The binder covers a largely hydrophobic stretch of a bacterial DUF4440 domain-containing protein, where a helix lies beside several strands, along with a polar loop at its edge.

Target sequence: MTQVRQAIEEENAKFGEAVRQADGAAIAGLYTEDATLLPPDSDLIKGRGGIEAFWKGGLQMGIKEAVLTTVDLSGGGDLAYEIGKFALKIQPEGQEPIEQKGKYVVVWKKAPDAGWKLHVDIWNSGPAATQGR

The binder is a nanobody, numbered sequentially along its chain, and starts as: QVQLVESGGGLVQVGGSLRLSCVVSGSTIEFYPLGWYRQAPGKRREMVADILSGGTTFYAGSVKGRFTISRDNAKKTSYLQMNNVKPEDTGVYYCRLLAFIDYWGQGTQVTVSS

In silico complex, binder last:
Amino acid sequence: MTQVRQAIEEENAKFGEAVRQADGAAIAGLYTEDATLLPPDSDLIKGRGGIEAFWKGGLQMGIKEAVLTTVDLSGGGDLAYEIGKFALKIQPEGQEPIEQKGKYVVVWKKAPDAGWKLHVDIWNSGPAATQGR
Amino acid sequence: QVQLVESGGGLVQVGGSLRLSCVVSGSTIEFYPLGWYRQAPGKRREMVADILSGGTTFYAGSVKGRFTISRDNAKKTSYLQMNNVKPEDTGVYYCRLLAFIDYWGQGTQVTVSS
């Protein structure tokens, strides 16, 4: 489990780097080909192509940084689930950055020749300290 | 840069109809909820209608059965069809895109004359 956690934390760091590079294709490449994305208040998105379109849209909206922090990790064999927290820095053009925080569950799948990839990814916002400001 | 631009507002007689449009530029809309909100003078902004990415809709009780929200993702456009309008429908109507943060248009005035 310690080696699995290290490998998954390395993949989360790659996710953060791809966001900093504004590289939606690189983000999508971290998912399995048939992965499922479950954004809040939306239908699910199935497949790497749709996931790429989703993250490219988010980058266009001003996502500049994503910090992913593993809280819990469990699983066995070629499957693991991660409970984590995220912080997004979002900077619309010409404006000050806004930070959005939340939490996620990712089901990870290991391929023999590709390492650990995101297979199912669901998230929602965390509680705000002050509402409506 | 994401921008939301409303159009279609104006003067309408009681019982009449208007169609509001909101064009989104700078991103796709297919993955995100869209909404229409309104604000009358001296009142807080209130929800009128929401439409989720999959097409599920929600309406304020005061407009249910009279207003219809729809979306055309290829045109990056949200619509609000307002039928059988009433004086209390008067206000500024704002388009909303709920992505990672809220995006709002500048608003379009709807005035219902008796």

The target's helix presents F54, W55, G58 and M61, its strands present L88, I90, I98 and Q100, and its polar loop includes D41, S42 and D43. Every structure here is a prediction, and every effect comes from comparing computed interfaces, with nothing measured. Each variant edits the binder and is compared with the current lead, initially the starting design.

## Variant 1

Q: Would S27->L/L98->H be a step backward for this binder?

A: No, it is a predicted step forward, and becomes the current lead. In CDR1, serine touches only the target's M61, while the larger leucine also reaches G57, plausibly covering more of the helix. Position 98 in CDR3 only grazes the target's D41, before and after. The binder's F100 gains contact with M61, while its V2 loses that contact and its Y103 loses a hydrogen bond. Neither edit can take the credit alone.

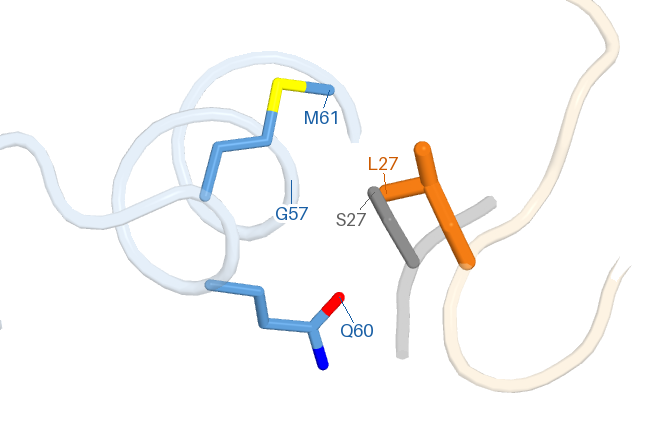
S27->L near the target's G57, Q60 and M61, with the old side chain gray, the new one orange and target residues blue. Each close-up shows one of several predicted models, with close polar atoms joined by dashes; the description keeps to bonds found in a majority of the models.

## Variant 2

Q: Is the binder with Y32->F predicted to be weaker or stronger?

A: Much weaker. This CDR1 tyrosine rests against the target's M61, and phenylalanine keeps that contact while adding F54 and G57. The contacts do not explain the loss, but the only chemical difference is the hydroxyl, which suggests that it matters.

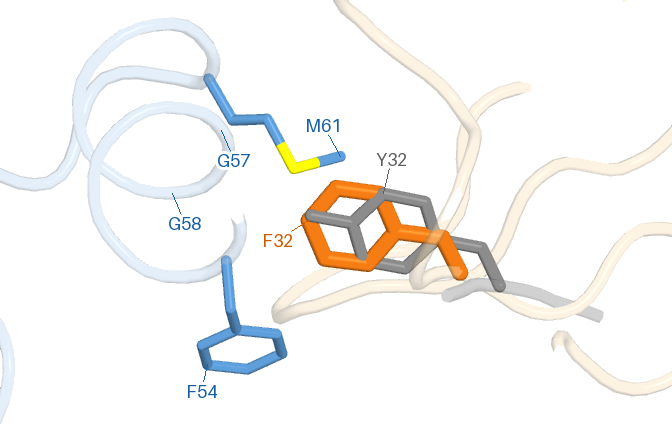
Y32->F near the target's F54, G57, G58 and M61.

## Variant 3

Q: Is predicted binding preserved, improved, or reduced following S53->Y/Y103->R?

A: Reduced. The CDR2 serine donates a hydrogen bond to the backbone of the target's D43, which the bulky tyrosine merely leans against. In CDR3, arginine still touches the target's M61, but the binder's Y32 and F100 no longer do. Either edit could be responsible.

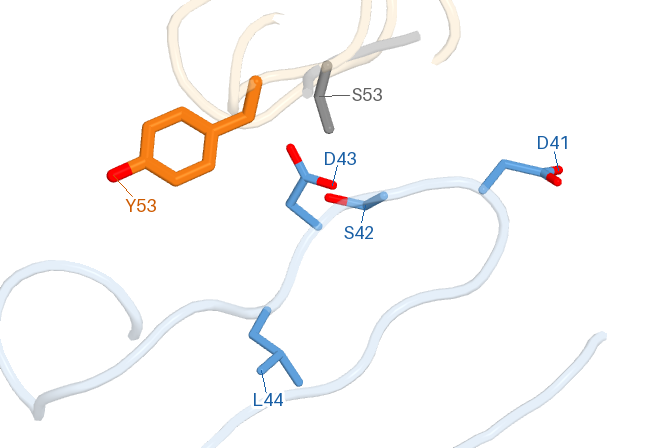
S53->Y near the target's D41, S42, D43 and L44.

## Variant 4

Q: Would P33->V/S53->G set the binder back?

A: No, the prediction is more like standing still, and the lead is unchanged. Valine in CDR1 touches the target's D41 as proline does. Glycine gives up the hydrogen bond to the target's D43, while the binder's L52 settles against D41. That bond appears dispensable, at least in this pairing.

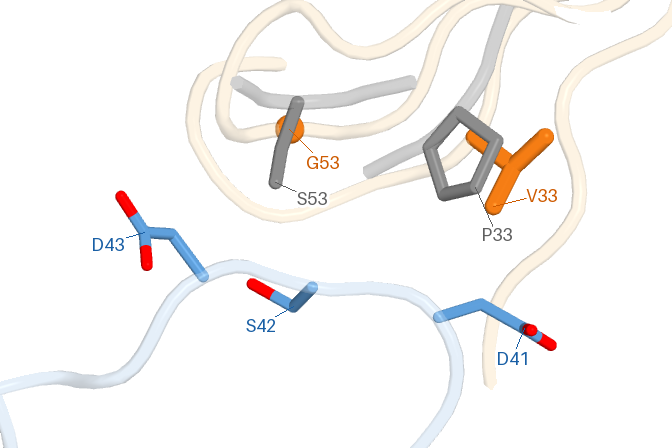
P33->V/S53->G near the target's D41, S42 and D43.

## Variant 5

Q: Weaker or stronger in the model: the binder with F31->S/P33->H?

A: Far weaker, with no reliable placement on the target. In the lead, the CDR1 residue F31 lies against the target's I45, A53 and F54 and makes a backbone hydrogen bond to S42. A small polar serine is unlikely to cover that hydrophobic patch, though histidine replacing proline beside the target's D41 may contribute too.

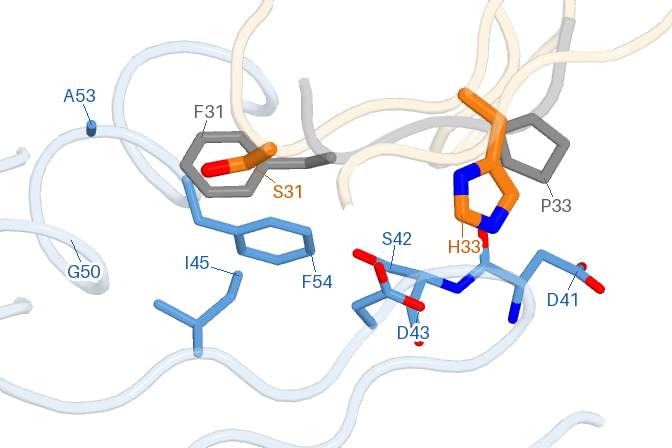
F31->S/P33->H near the target's D41, S42, I45, A53 and F54.

## Variant 6

Q: Following S53->K/H98->Y, is modelled binding preserved, improved, or reduced?

A: Sharply reduced. The lead's S53 bonds to the target's D43 backbone and its H98 skims D41. Both replacements are larger and might crowd this loop, but the complex is too uncertain to show their contacts.

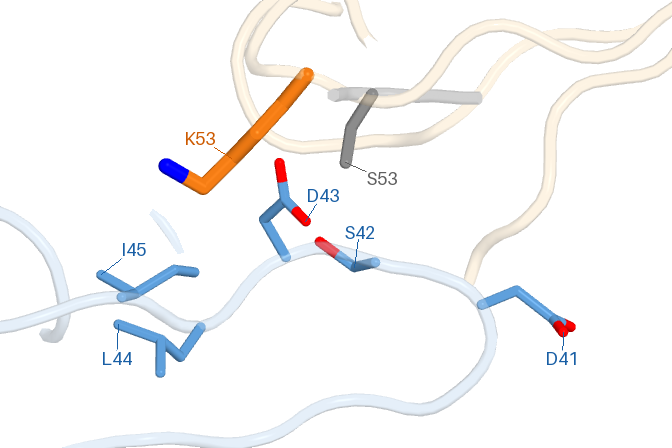
S53->K near the target's D41, S42, D43, L44 and I45.

## Variant 7

Q: Would L52->G/F58->Y be a step backward?

A: No, predicted binding improves, and both CDR2 edits join the current lead. Leucine only brushes the target's D41, glycine makes no lasting contact, and neither aromatic at position 58 holds on to the target. The gain may be indirect: in this lead, the binder's H98 forms a hydrogen bond with D41, and its F100 reaches the target's W123.

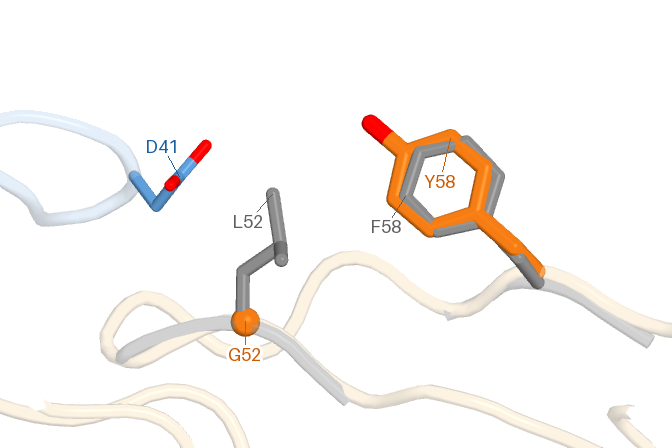
L52->G/F58->Y near the target's D41.

## Variant 8

Q: Does Y32->L make for a weaker or a stronger binder?

A: Weaker, by prediction. Leucine keeps the target's M61 and adds F54, but the binder's F31, P33 and S53 lose their links to the target's S42, D41 and D43, respectively. New contacts elsewhere evidently do not compensate. Like phenylalanine, leucine lacks the hydroxyl, again suggesting that hydrophobic bulk alone is not enough here.

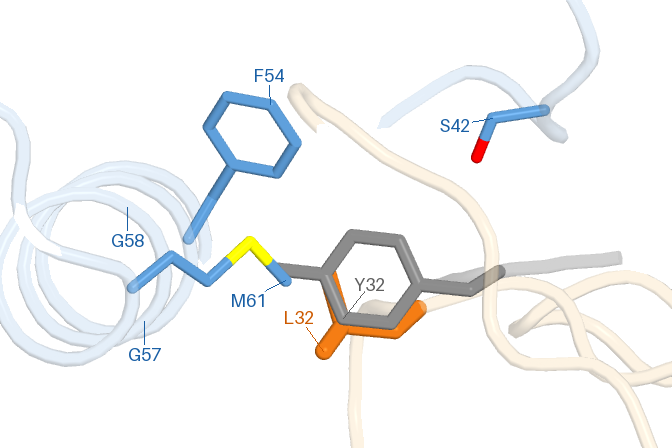
Y32->L near the target's S42, F54, G57, G58 and M61.

## Variant 9

Q: Is binding expected to be preserved, improved, or reduced with Y32->F/H98->N?

A: Greatly reduced, and the model cannot settle on a binding position. The edits remove the tyrosine beside the target's M61 and the histidine bonded to its D41. Since Y32->F alone is costly in variant 2, little can be concluded about asparagine.

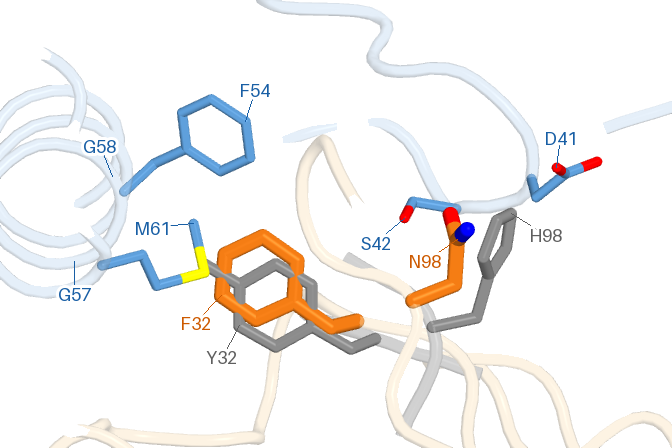
Y32->F/H98->N near the target's D41, S42, F54 and M61.

## Variant 10

Q: Would F100->W/Y103->W cost this binder ground?

A: Yes, predicted binding worsens. The binder's F100, in CDR3, nestles among the target's F54, W55, G58, M61, I63, L88 and W123. Tryptophan keeps all but G58, and the second tryptophan adds the target's P92. However, the binder's Y32 and A99 lose M61, and its I101 loses P92, so the larger rings may displace their neighbours.

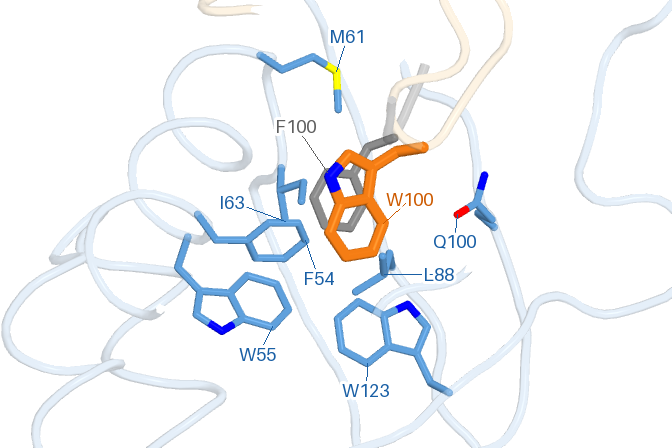
F100->W near the target's F54, W55, M61, I63, L88 and W123.

## Variant 11

Q: Weaker or stronger, as computed: the binder with L27->S/H98->L?

A: Weaker. Both positions return to their starting residues. Serine loses the target's G57, and leucine touches the target's D41 but cannot hydrogen bond to it. The binder's F100 also loses the target's M61 and W123. This supports the pair from variant 1, still without separating the two.

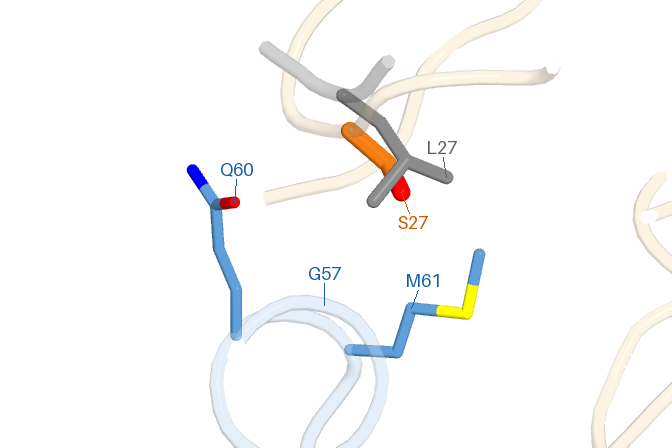
L27->S near the target's G57, Q60 and M61.

## Variant 12

Q: Does T28->D preserve, improve, or reduce predicted binding?

A: It reduces it. Neither residue at this CDR1 position keeps in contact with the target, and the binder's F31 and Y32 actually gain contacts with the target's helix. Contacts do not account for the result, although the added negative charge or a change in loop shape might.

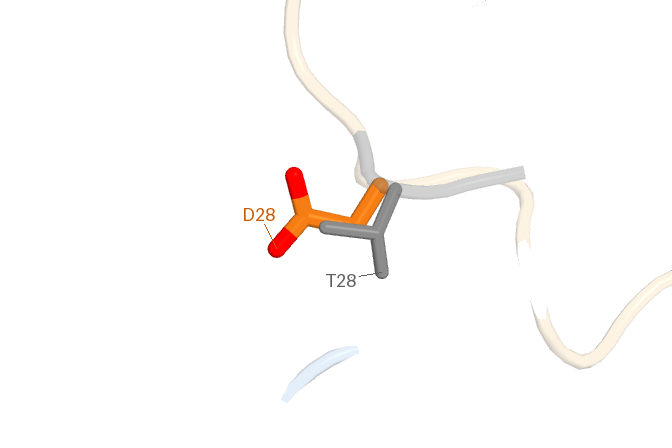
T28->D, with no target residue close enough to be drawn.

## Variant 13

Q: Would I101->M/Y103->I be a step backward?

A: Yes, modelled binding declines. The CDR3 residue I101 sits against the target's I90, P92 and I98, and the flexible methionine trades I90 for M61. Isoleucine at 103 still touches M61, but the binder's Y32 and F100 lose it. One or both edits may loosen the fit around this target methionine.

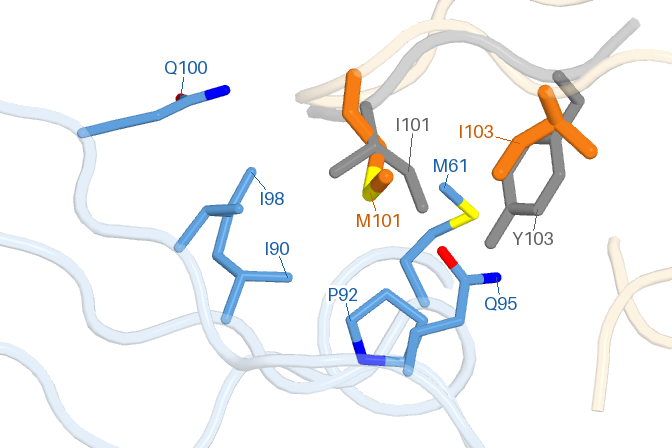
I101->M/Y103->I near the target's M61, I90, P92 and I98.

## Variant 14

Q: Is the binder with L27->Y/I101->L expected to be weaker or stronger?

A: Much weaker. Tyrosine leaves the target's G57 and M61 for Q60, bonding to its backbone. Leucine keeps all three of isoleucine's partners, while the binder's F100 loses the target's M61 and W123. The changed contacts cast more suspicion on position 27, but leucine's different branching could also matter.

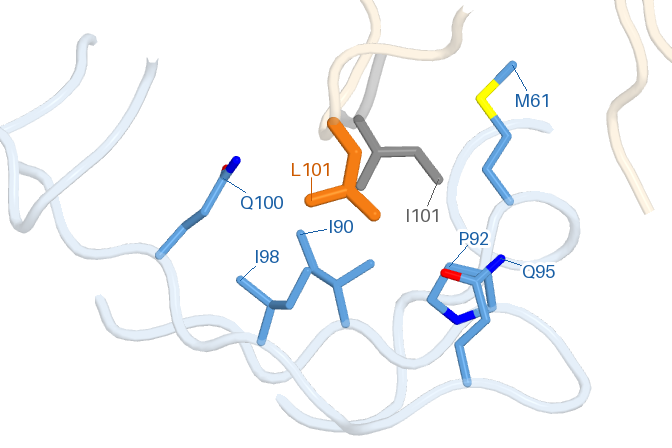
I101->L near the target's M61, I90, P92 and I98.

## Variant 15

Q: Is predicted binding preserved, improved, or reduced following L27->I/F100->L?

A: Heavily reduced, with no trustworthy arrangement of the complex. In the lead, both positions touch the target's M61, and the binder's F100 fills the hydrophobic pocket beside it. Both edits keep the hydrophobic character, so shape and size are likelier causes.

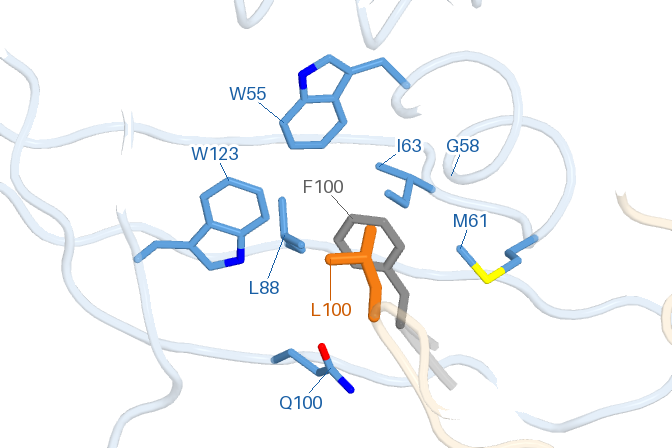
F100->L near the target's W55, G58, M61, I63, L88 and W123.

## Variant 16

Q: Would H98->K/F100->L be a setback?

A: Yes, the prediction is for weaker binding. Despite its positive charge, lysine does not keep histidine's contact with the target's D41. Leucine retains the backbone hydrogen bond to the target's Q100, but of the pocket residues it touches only M61 and I63. It seems too small to replace the ring.

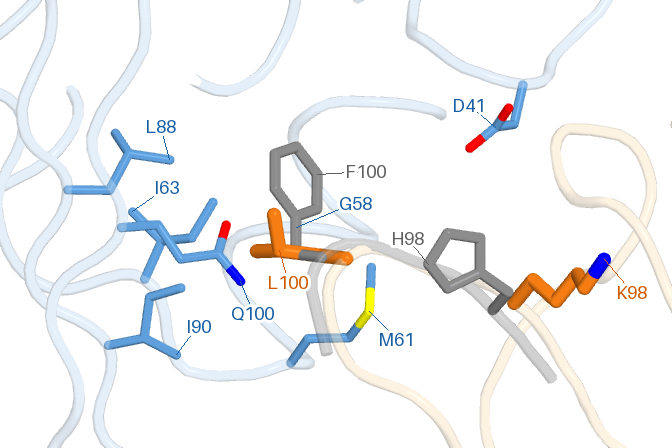
H98->K/F100->L near the target's D41, M61, I63, L88 and Q100.

## Variant 17

Q: Weaker or stronger in the model: the binder with P33->K?

A: Stronger, and it becomes the current lead. Proline rests against the target's D41, whereas lysine only grazes it, so direct contact does not explain the gain. A positive charge near the acidic D41 and D43 may help at a distance, or CDR1 may benefit from losing proline's rigidity.

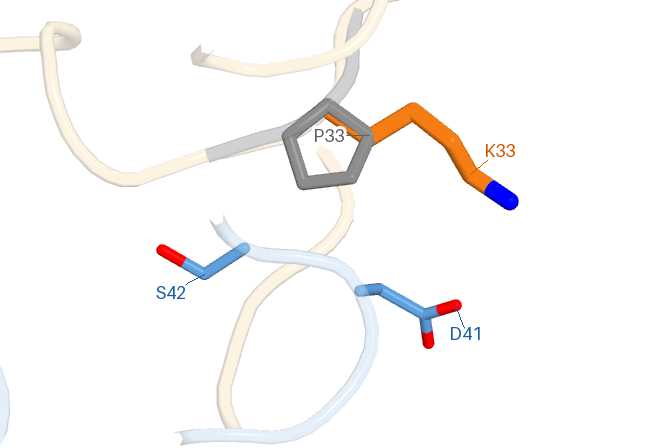
P33->K near the target's D41 and S42.

## Variant 18

Q: With L27->N/F100->T, is computed binding preserved, improved, or reduced?

A: Greatly reduced. Asparagine keeps the target's M61 and adds a hydrogen bond to the G57 backbone. Threonine keeps the backbone bond to the target's Q100 and gains I90, but loses F54, W55, G58 and L88. The underfilled pocket is a likely cause, though the edits are not separated.

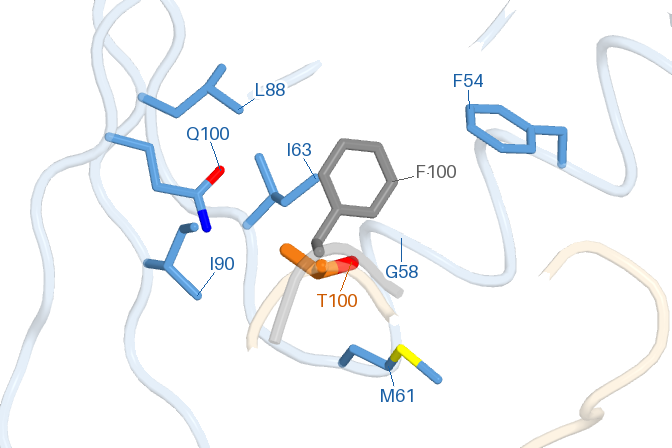
F100->T near the target's F54, G58, M61, I63, L88 and Q100.

## The final design

Variant 17 is the best overall. It carries S27->L/P33->K/L52->G/F58->Y/L98->H and is predicted to bind far better than the starting design, with a confidently modelled interface.

Final sequence: QVQLVESGGGLVQVGGSLRLSCVVSGLTIEFYKLGWYRQAPGKRREMVADIGSGGTTYYAGSVKGRFTISRDNAKKTSYLQMNNVKPEDTGVYYCRLHAFIDYWGQGTQVTVSS

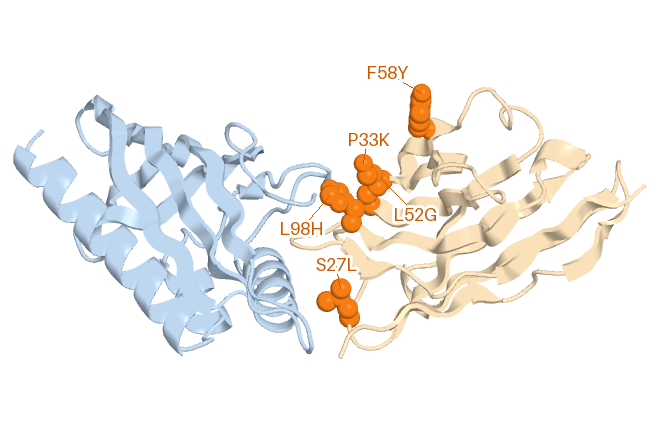
The whole final complex, with the target pale blue, the binder pale orange and side chains that differ from the start as orange spheres.

## What this target wants

The predictions favor hydrophobic side chains of the right shape. The binder's F100 fills the pocket formed by the target's F54, W55, G58, M61, I63 and L88. Its F31 covers the target's I45, A53 and F54, and its I101 meets I90 and P92. Around the target's M61, the favored binder residues are leucine at 27 and tyrosine at 32 and 103. Of these preferences, only that for Y32 is tested by single edits.

Near the target's acidic loop, the predictions favor lysine at binder position 33 and a small residue at 53. Histidine at 98, glycine at 52 and tyrosine at 58 are supported only as parts of pairs, and none has a firm target contact in the final model.

They argue against removing the hydroxyl of the binder's Y32 or placing aspartate at 28. With less certainty, they also argue against resizing F100, shrinking F31 or enlarging S53. An added contact or hydrogen bond is not enough to expect tighter binding, since several variants gain one and still fall behind.